Scientist: The target is a bacterial carrier domain-containing protein, or possibly one domain of it: MTTNDWTRAQLVECVLESVRQLLAVGADFNPQSDLVAAGLDSLAVTQLMLAIEERTGIWVDESRLTPDNLRSAETLAACVYEQLADG

The starting binder is this nanobody: EVQLAESGGGLVEPGGSLRLSCAASGRGLIIVIMGWGRQAPGKQRELVATIDILEKIEYVDSVKGRFTISRDNAKNTVYLQMNSLKPEDTAVYYCNAKTRGRGRGGYESWGQGTQVTVSS

Here is the predicted structure of the unmutated complex.
Amino acid sequence: MTTNDWTRAQLVECVLESVRQLLAVGADFNPQSDLVAAGLDSLAVTQLMLAIEERTGIWVDESRLTPDNLRSAETLAACVYEQLADG
Amino acid sequence: EVQLAESGGGLVEPGGSLRLSCAASGRGLIIVIMGWGRQAPGKQRELVATIDILEKIEYVDSVKGRFTISRDNAKNTVYLQMNSLKPEDTAVYYCNAKTRGRGRGGYESWGQGTQVTVSS
Repeated sequence: MTTNDWTRAQLVECVLESVRQLLAVGADFNPQSDLVAAGLDSLAVTQLMLAIEERTGIWVDESRLTPDNLRSAETLAACVYEQLADG
Repeated sequence: EVQLAESGGGLVEPGGSLRLSCAASGRGLIIVIMGWGRQAPGKQRELVATIDILEKIEYVDSVKGRFTISRDNAKNTVYLQMNSLKPEDTAVYYCNAKTRGRGRGGYESWGQGTQVTVSS
């Protein structure tokens, strides 16, 4: 699969899996769960971006890393998906 | 490397206000923490306000309630609203960024500084 072939749903799963490896979250954690409430801090943001790049080859532009886009796995995945569509 | 461009310094009377801005530019990097430091004559530079990428904020006690830091991540810009200025706030104010690039490692950058003078 090339970087151009990622679907939004695939990116949601990729981001969710990366979050679960970085944060101590329970079985009820889902794509809409609030990342900051689950323990996301500024170090975890950098680790998450590196994990996403490692899995997908996609480096998320810093200008897209806003609190709104970092709210949940779903919003972050949408942000990544939109970046692919723009490029 | 990140480039930092500061503005907003000047001369004000005690009790006055100033707003400092710092725009950051660079490619392939995450600016994890932005902030402002200051260096008064004869003193070492000190950080006075910081804001991280999630908008978590810290201030030194001497400016709490008077200074407000904010950040626009989409513009990579940090602002410092300085109210109720006192003569002891006189210093060169420097923008600060702690940055993580693609790959590994992080680094700290400082701007060129902008003079703030509070006097009657």

How does it sit on the target?

Colleague: All the structures and binding effects here are computed, and none is measured. Numbering is sequential along each chain, without an antibody scheme.

All three binding loops take part. In CDR1, Ile30 lies against the target's Thr46, Met49, Trp59 and Leu65. In CDR2, Ile53 and Leu54 cover the area around target Val45. In CDR3, Arg102 forms a salt bridge with target Glu53. The framework adds a salt bridge from Arg71 to target Glu62 and a hydrogen bond from Asn73 to the backbone of target Leu65.

Scientist: The first trial edits the binder with Gly28→Arg and Ile30→Val. What happens?

Colleague: Gly28 only grazes target Trp59, while Ile30 occupies that largely hydrophobic patch. The pair is predicted to be harmful. No reliable pose emerges, and neither edit can be blamed alone. The starting sequence remains the working design.

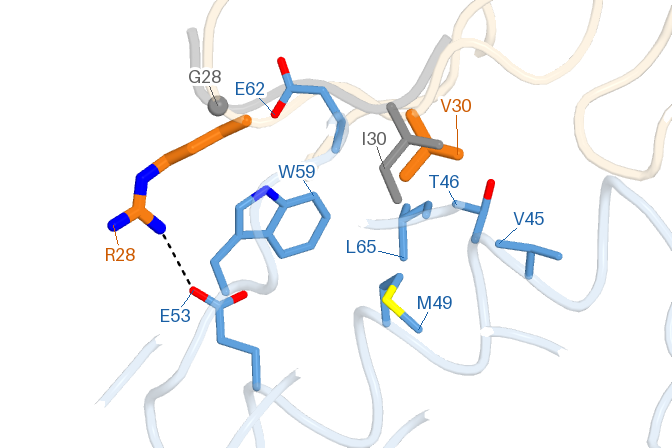
Gly28→Arg and Ile30→Val near target Met49, Trp59 and Leu65, with old side chains gray, new ones orange and target residues blue. Dashes in these pictures mark polar contacts in a single prediction; the text counts only contacts that most of the models share.

Scientist: What about Asp52→Pro with Glu55→Thr?

Colleague: These CDR2 residues rest on target Ser42 and Pro67, respectively. Changing both is predicted to be harmful, leaving the binder's placement uncertain. Proline may distort the loop, though its effect is not isolated.

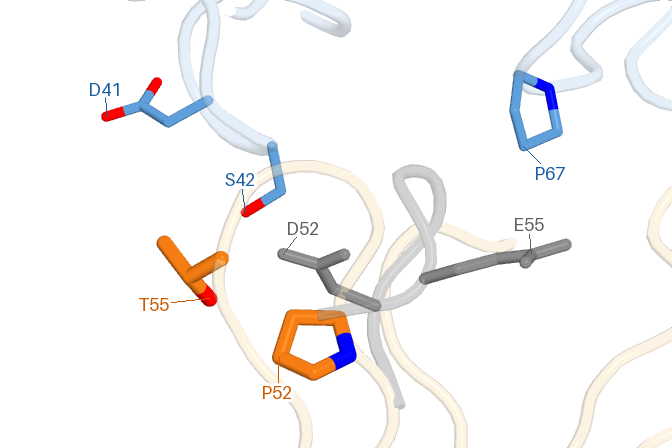
Asp52→Pro and Glu55→Thr, overlaid on the earlier pose beside target Ser42 and Pro67.

Scientist: And Asp52→Asn with Leu54→Tyr?

Colleague: Asp52 touches target Ser42, and Leu54 nestles among target Val36, Leu40, Asp41, Val45 and Leu70. This combination is predicted to be harmful. There is no dependable pose, but tyrosine may be too bulky for leucine's place.

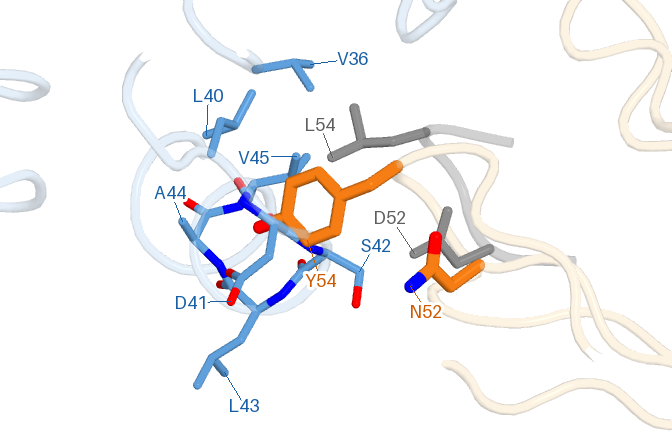
Asp52→Asn and Leu54→Tyr, overlaid on the earlier pose near target Leu40, Ser42 and Val45.

Scientist: How do Leu54→Asn and Arg102→Lys fare?

Colleague: Leu54 fills that same hollow, while Arg102 pairs with target Glu53 and leans on target Trp59. The edits are predicted to be harmful, and the new contacts are unresolved. Lost hydrophobic packing, lysine's shorter reach, or both could be responsible.

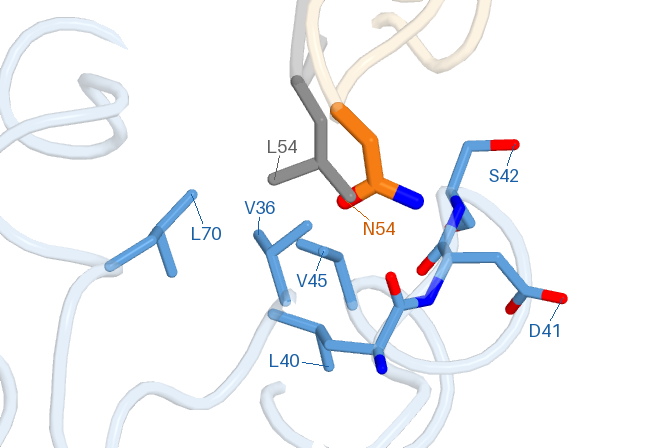
Leu54→Asn, overlaid on the earlier pose among target Val36, Val45 and Leu70.

Scientist: What does Ile30→Arg do alone?

Colleague: It replaces the side chain lying on target Thr46, Met49, Trp59 and Leu65, and is predicted to be harmful. No clear binding arrangement results. A long, charged residue probably suits this greasy patch poorly.

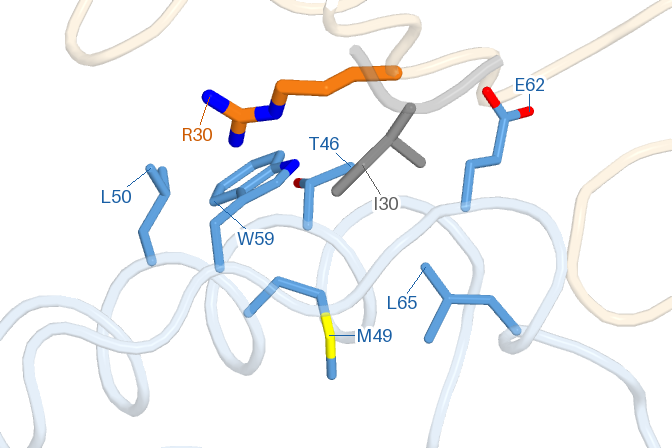
Ile30→Arg, overlaid on the earlier pose by target Met49, Trp59 and Leu65.

Scientist: And Gly28→Ala together with Asp52→Ser?

Colleague: The originals brush target Trp59 and contact target Ser42, respectively. The trial is predicted to be harmful. Without a trustworthy pose, contacts cannot say why.

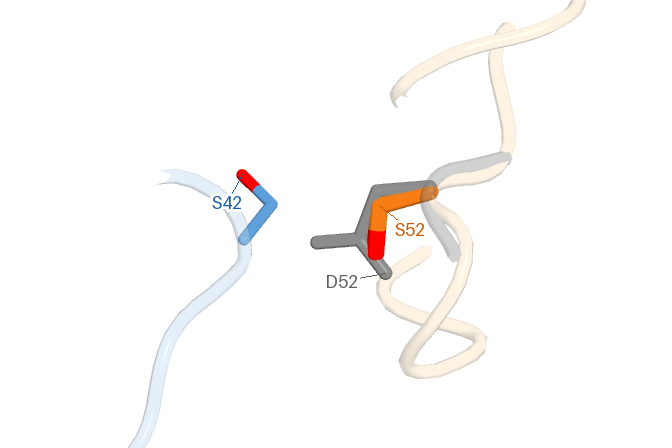
Asp52→Ser, overlaid on the earlier pose next to target Ser42.

Scientist: What comes of Leu54→Pro with Arg102→Gln?

Colleague: Leu54 sits in the hollow by target Val45, and Arg102 meets target Glu53 and Trp59. Replacing them is predicted to be harmful, with no convincing pose. Proline may bend CDR2 and glutamine cannot form a salt bridge, but the effects are inseparable here.

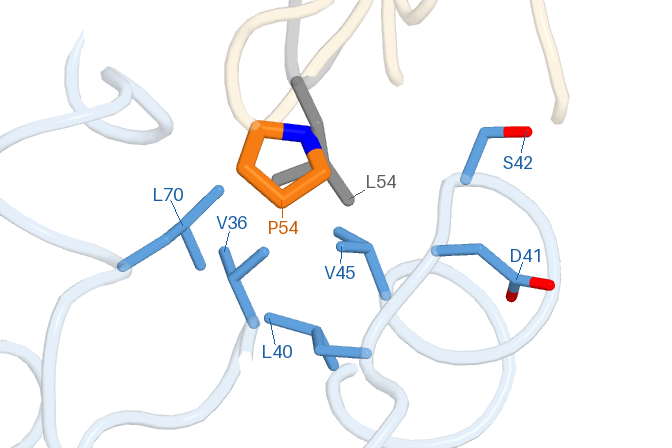
Leu54→Pro with target Val36, Leu40, Val45 and Leu70.

Scientist: Suppose the only edit is Arg102→Ile?

Colleague: Exchanging the partner of target Glu53 and Trp59 is predicted to be harmful, so the working design is still the starting one. The pose is uncertain, but isoleucine presumably lacks the reach and charge to engage the glutamate.

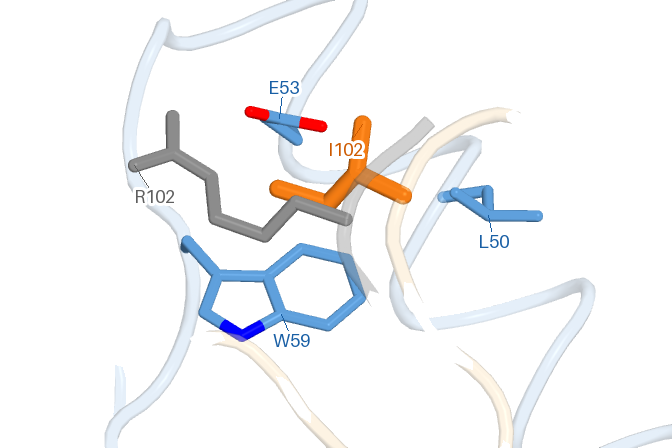
Arg102→Ile near target Leu50, Glu53 and Trp59.

Scientist: What about Ile31→Ser in CDR1?

Colleague: Ile31 rests against target Glu62 and also makes a backbone hydrogen bond to it. The edit is predicted to be helpful and enters the working design. Serine keeps that bond and adds another to the same glutamate, although binder Ile30 loses touch with target Thr46. A small hydroxyl probably suits the carboxylate better than a hydrocarbon does.

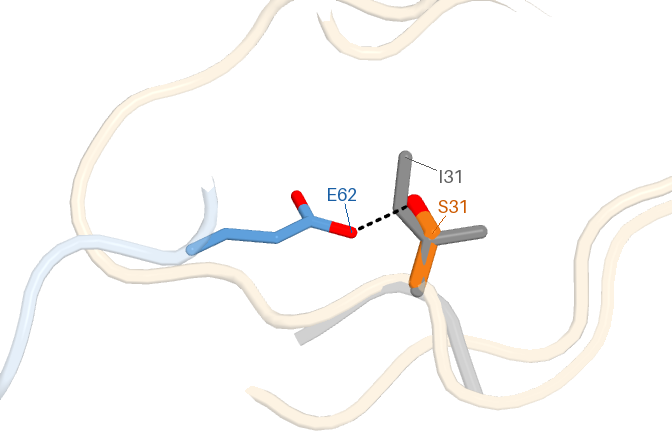
Ile31→Ser beside target Glu62.

Scientist: And Arg100→Leu in CDR3?

Colleague: Arg100 contacts target Thr46. Leucine is predicted to be very helpful and is carried forward with Ser31. It keeps that contact and reaches target Leu50 and Trp59. Binder Arg102 now also presses against target Glu53 and hydrogen-bonds to the backbone of target Gly57, while binder Ile53 leaves target Ser42. Leucine likely matches this hydrophobic surface and helps the loop settle.

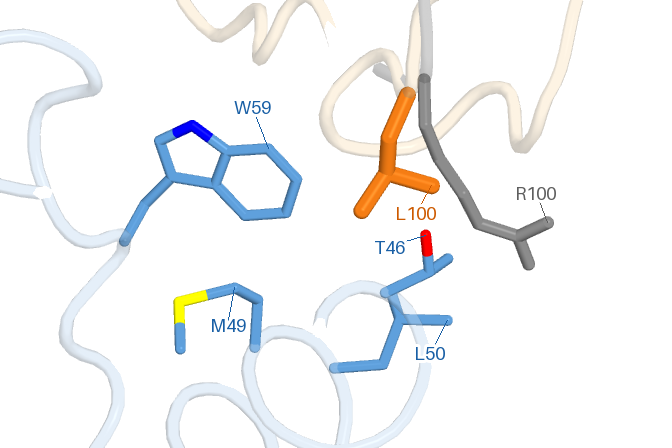
Arg100→Leu with target Thr46, Leu50 and Trp59.

Scientist: On that background, how does Ile30→Leu do?

Colleague: Ile30 now touches target Met49, Trp59 and Leu65. The swap is predicted to be harmful. Leucine retains only Met49 of these, while gaining a backbone hydrogen bond to target Glu62, and binder Leu54 loses target Val36. The patch seems to prefer isoleucine's particular shape, since both isomers are hydrophobic.

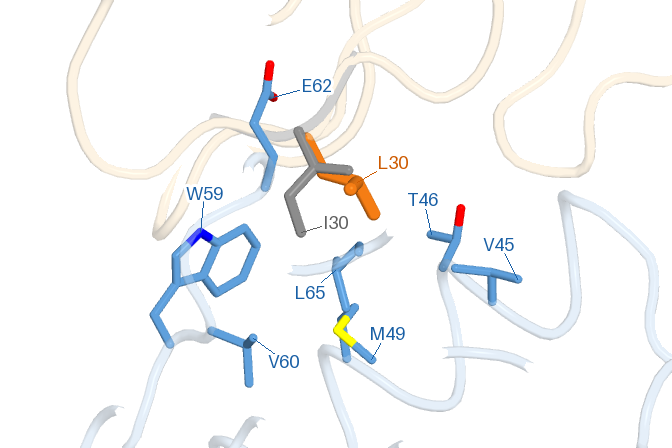
Ile30→Leu amid target Met49, Trp59, Glu62 and Leu65.

Scientist: What happens with Arg102→Pro?

Colleague: Arg102 engages target Glu53, Gly57 and Trp59. Proline is predicted to be harmful, and it contacts only the tryptophan. Backbone hydrogen bonds appear from binder Gly28 to target Trp59 and from binder Gly103 to target Glu53, while binder Leu54 loses target Val36. The new bonds apparently cannot replace arginine's interactions.

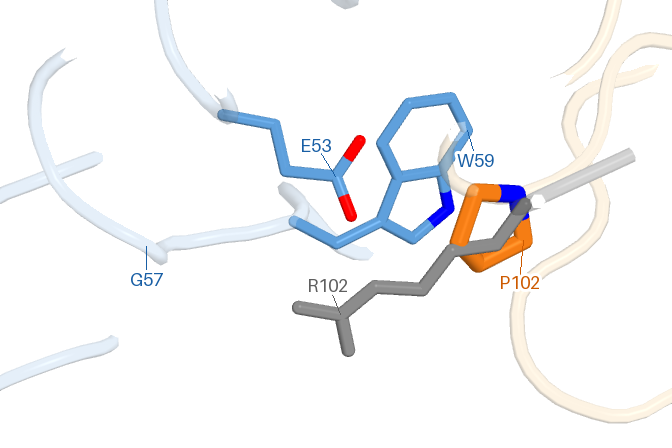
Arg102→Pro by target Glu53, Gly57 and Trp59.

Scientist: And Arg102→Asn?

Colleague: Starting from the same arginine contacts, this is predicted to be very harmful. Asparagine makes no lasting contact, although binder Gly28 again gains its backbone bond to target Trp59. A short, neutral side chain probably can neither cover that ring nor substitute for the salt bridge.

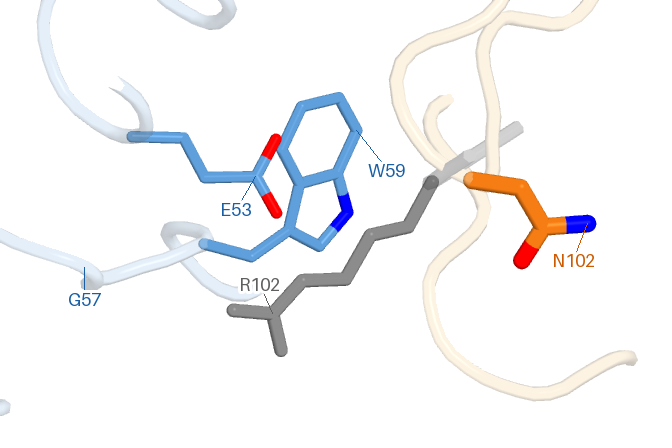
Arg102→Asn with target Glu53, Gly57 and Trp59.

Scientist: How about Asp52→Tyr?

Colleague: Asp52 sits against target Ser42. Tyrosine there is predicted to be very harmful, and the binder can no longer be placed reliably. The ring may crowd the target helix.

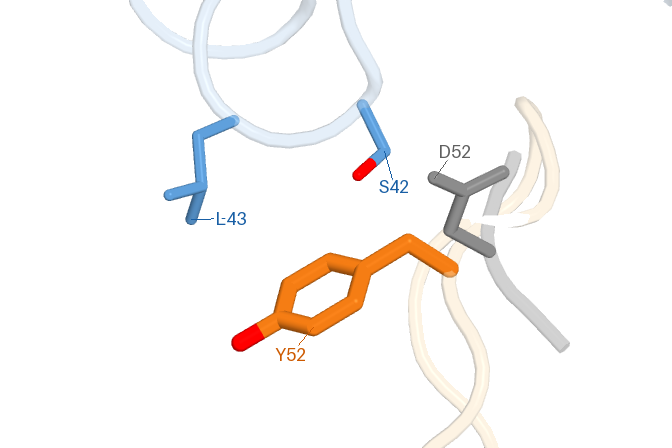
Asp52→Tyr near target Ser42 and Leu43.

Scientist: What does Gly28→Val change?

Colleague: Gly28, in CDR1, skims target Trp59. The edit is predicted to be very harmful. Valine does lie against the ring, but binder Leu54 loses target Val36. Perhaps the loop needs a backbone shape that glycine adopts more easily.

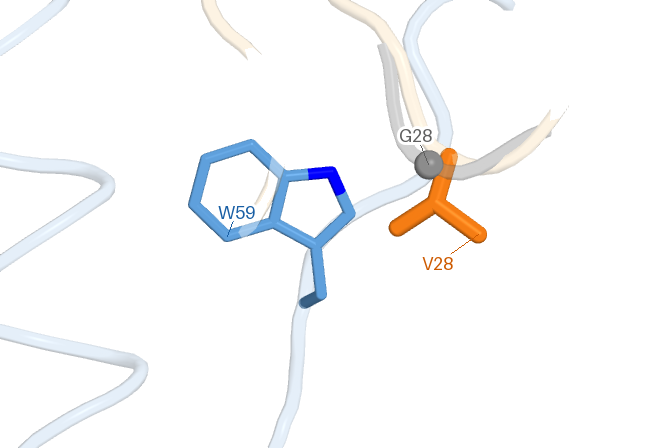
Gly28→Val beside target Trp59.

Scientist: And Asp52→Asn by itself?

Colleague: The aspartate's partner is again target Ser42, and the edit is predicted to be harmful. Asparagine touches the same serine, so the contacts offer no explanation. The negative charge may matter.

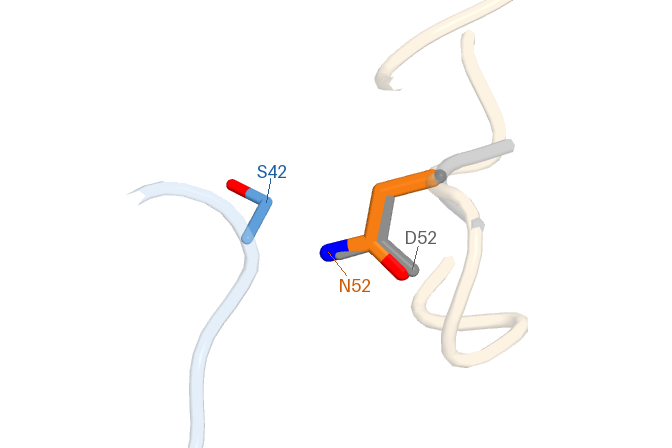
Asp52→Asn next to target Ser42.

Scientist: What about Gly28→Arg on its own?

Colleague: Replacing the glycine at the edge of target Trp59 is predicted to be very harmful. Arginine gains packing and a backbone hydrogen bond with that tryptophan, and binder Val32 reaches target Thr46. However, the binder's Leu54, Asn76 and Arg102 lose contacts with the target's Val36, Glu62 and Gly57, respectively. As with valine, a local gain seems to disturb the wider fit.

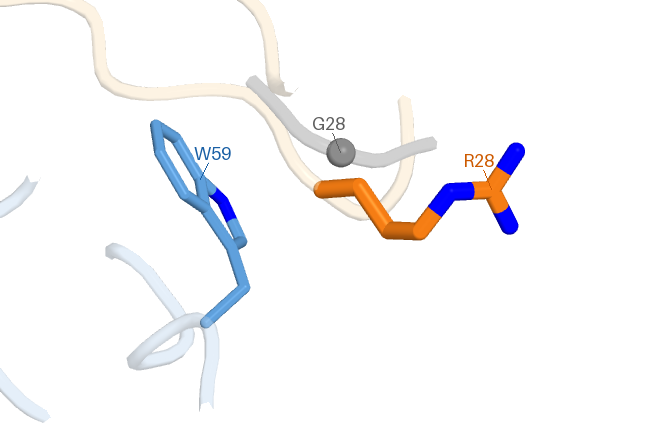
Gly28→Arg with target Trp59.

Scientist: How does Leu100→Lys fare?

Colleague: Leu100 covers target Thr46, Leu50 and Trp59. Lysine is predicted to be very harmful and keeps only the threonine contact. Binder Arg102 loses its packing against target Glu53 and its bond to target Gly57, though binder Ile30 and Ile53 regain target Thr46 and Ser42. This resembles the arrangement with Arg100, suggesting that the site prefers a hydrophobic residue to a positive one.

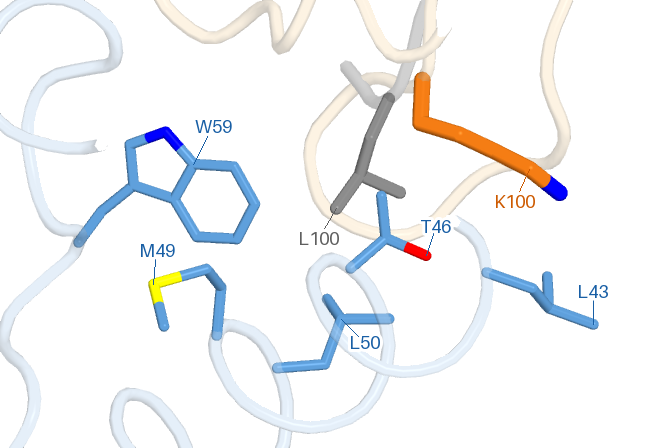
Leu100→Lys near target Thr46, Leu50 and Trp59.

Scientist: And Val32→Ile with Gly106→Leu?

Colleague: Val32 in CDR1 touches target Ser42, while Gly106 in CDR3 has no persistent target contact. Together the edits are predicted to be helpful, and both join the working design. Ile32 spans target Ser42 and Thr46, whereas Leu106 still has no regular partner. The extra packing is a plausible cause, but an effect of Leu106 on its loop cannot be excluded.

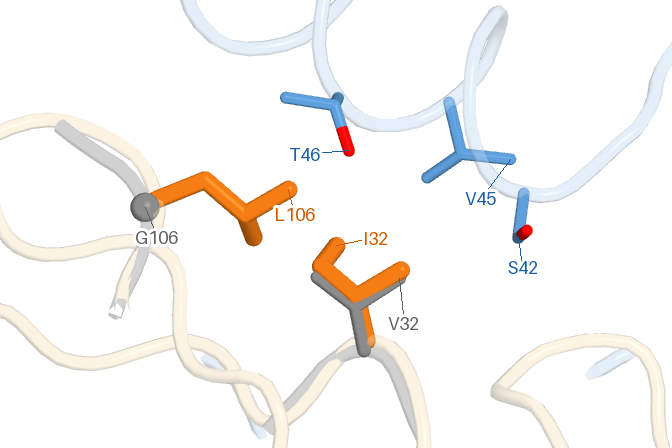
Val32→Ile and Gly106→Leu with target Ser42, Val45 and Thr46.

Scientist: Which design comes out best overall?

Colleague: The one carrying Ile31→Ser, Val32→Ile, Arg100→Leu and Gly106→Leu. It is predicted to be far better than the start, with a confidently modelled interface. Its sequence is: EVQLAESGGGLVEPGGSLRLSCAASGRGLISIIMGWGRQAPGKQRELVATIDILEKIEYVDSVKGRFTISRDNAKNTVYLQMNSLKPEDTAVYYCNAKTLGRGRGLYESWGQGTQVTVSS

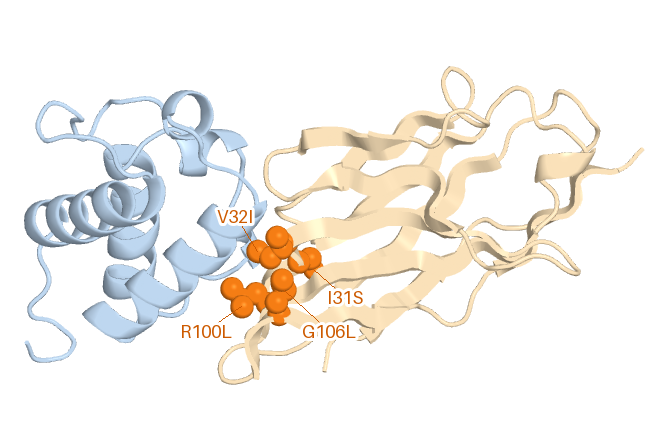
The whole final complex, with the target pale blue, the binder pale orange and side chains that differ from the start as orange spheres.

Scientist: So what does this target want from a binder?

Colleague: The predictions favor well-fitted hydrophobic side chains: binder Ile30 on target Met49, Trp59 and Leu65, binder Leu100 on target Thr46, Leu50 and Trp59, and binder Ile53 and Leu54 around target Val45. The CDR2 evidence is weaker, because Ile53 is never edited and Leu54 never alone. Binder Ile32 and Leu106 are favored as a pair.

Around that packing, they favor matched polar partners: a small hydroxyl at binder position 31 for target Glu62, a long, positive arginine at 102 for target Glu53 and the Gly57 backbone, and aspartate at 52 beside target Ser42.

On the binder, they argue against positive charge at 30 or 100, reshaping Ile30, shortening Arg102, and replacing Asp52 or Gly28, even when the new side chain adds a contact of its own.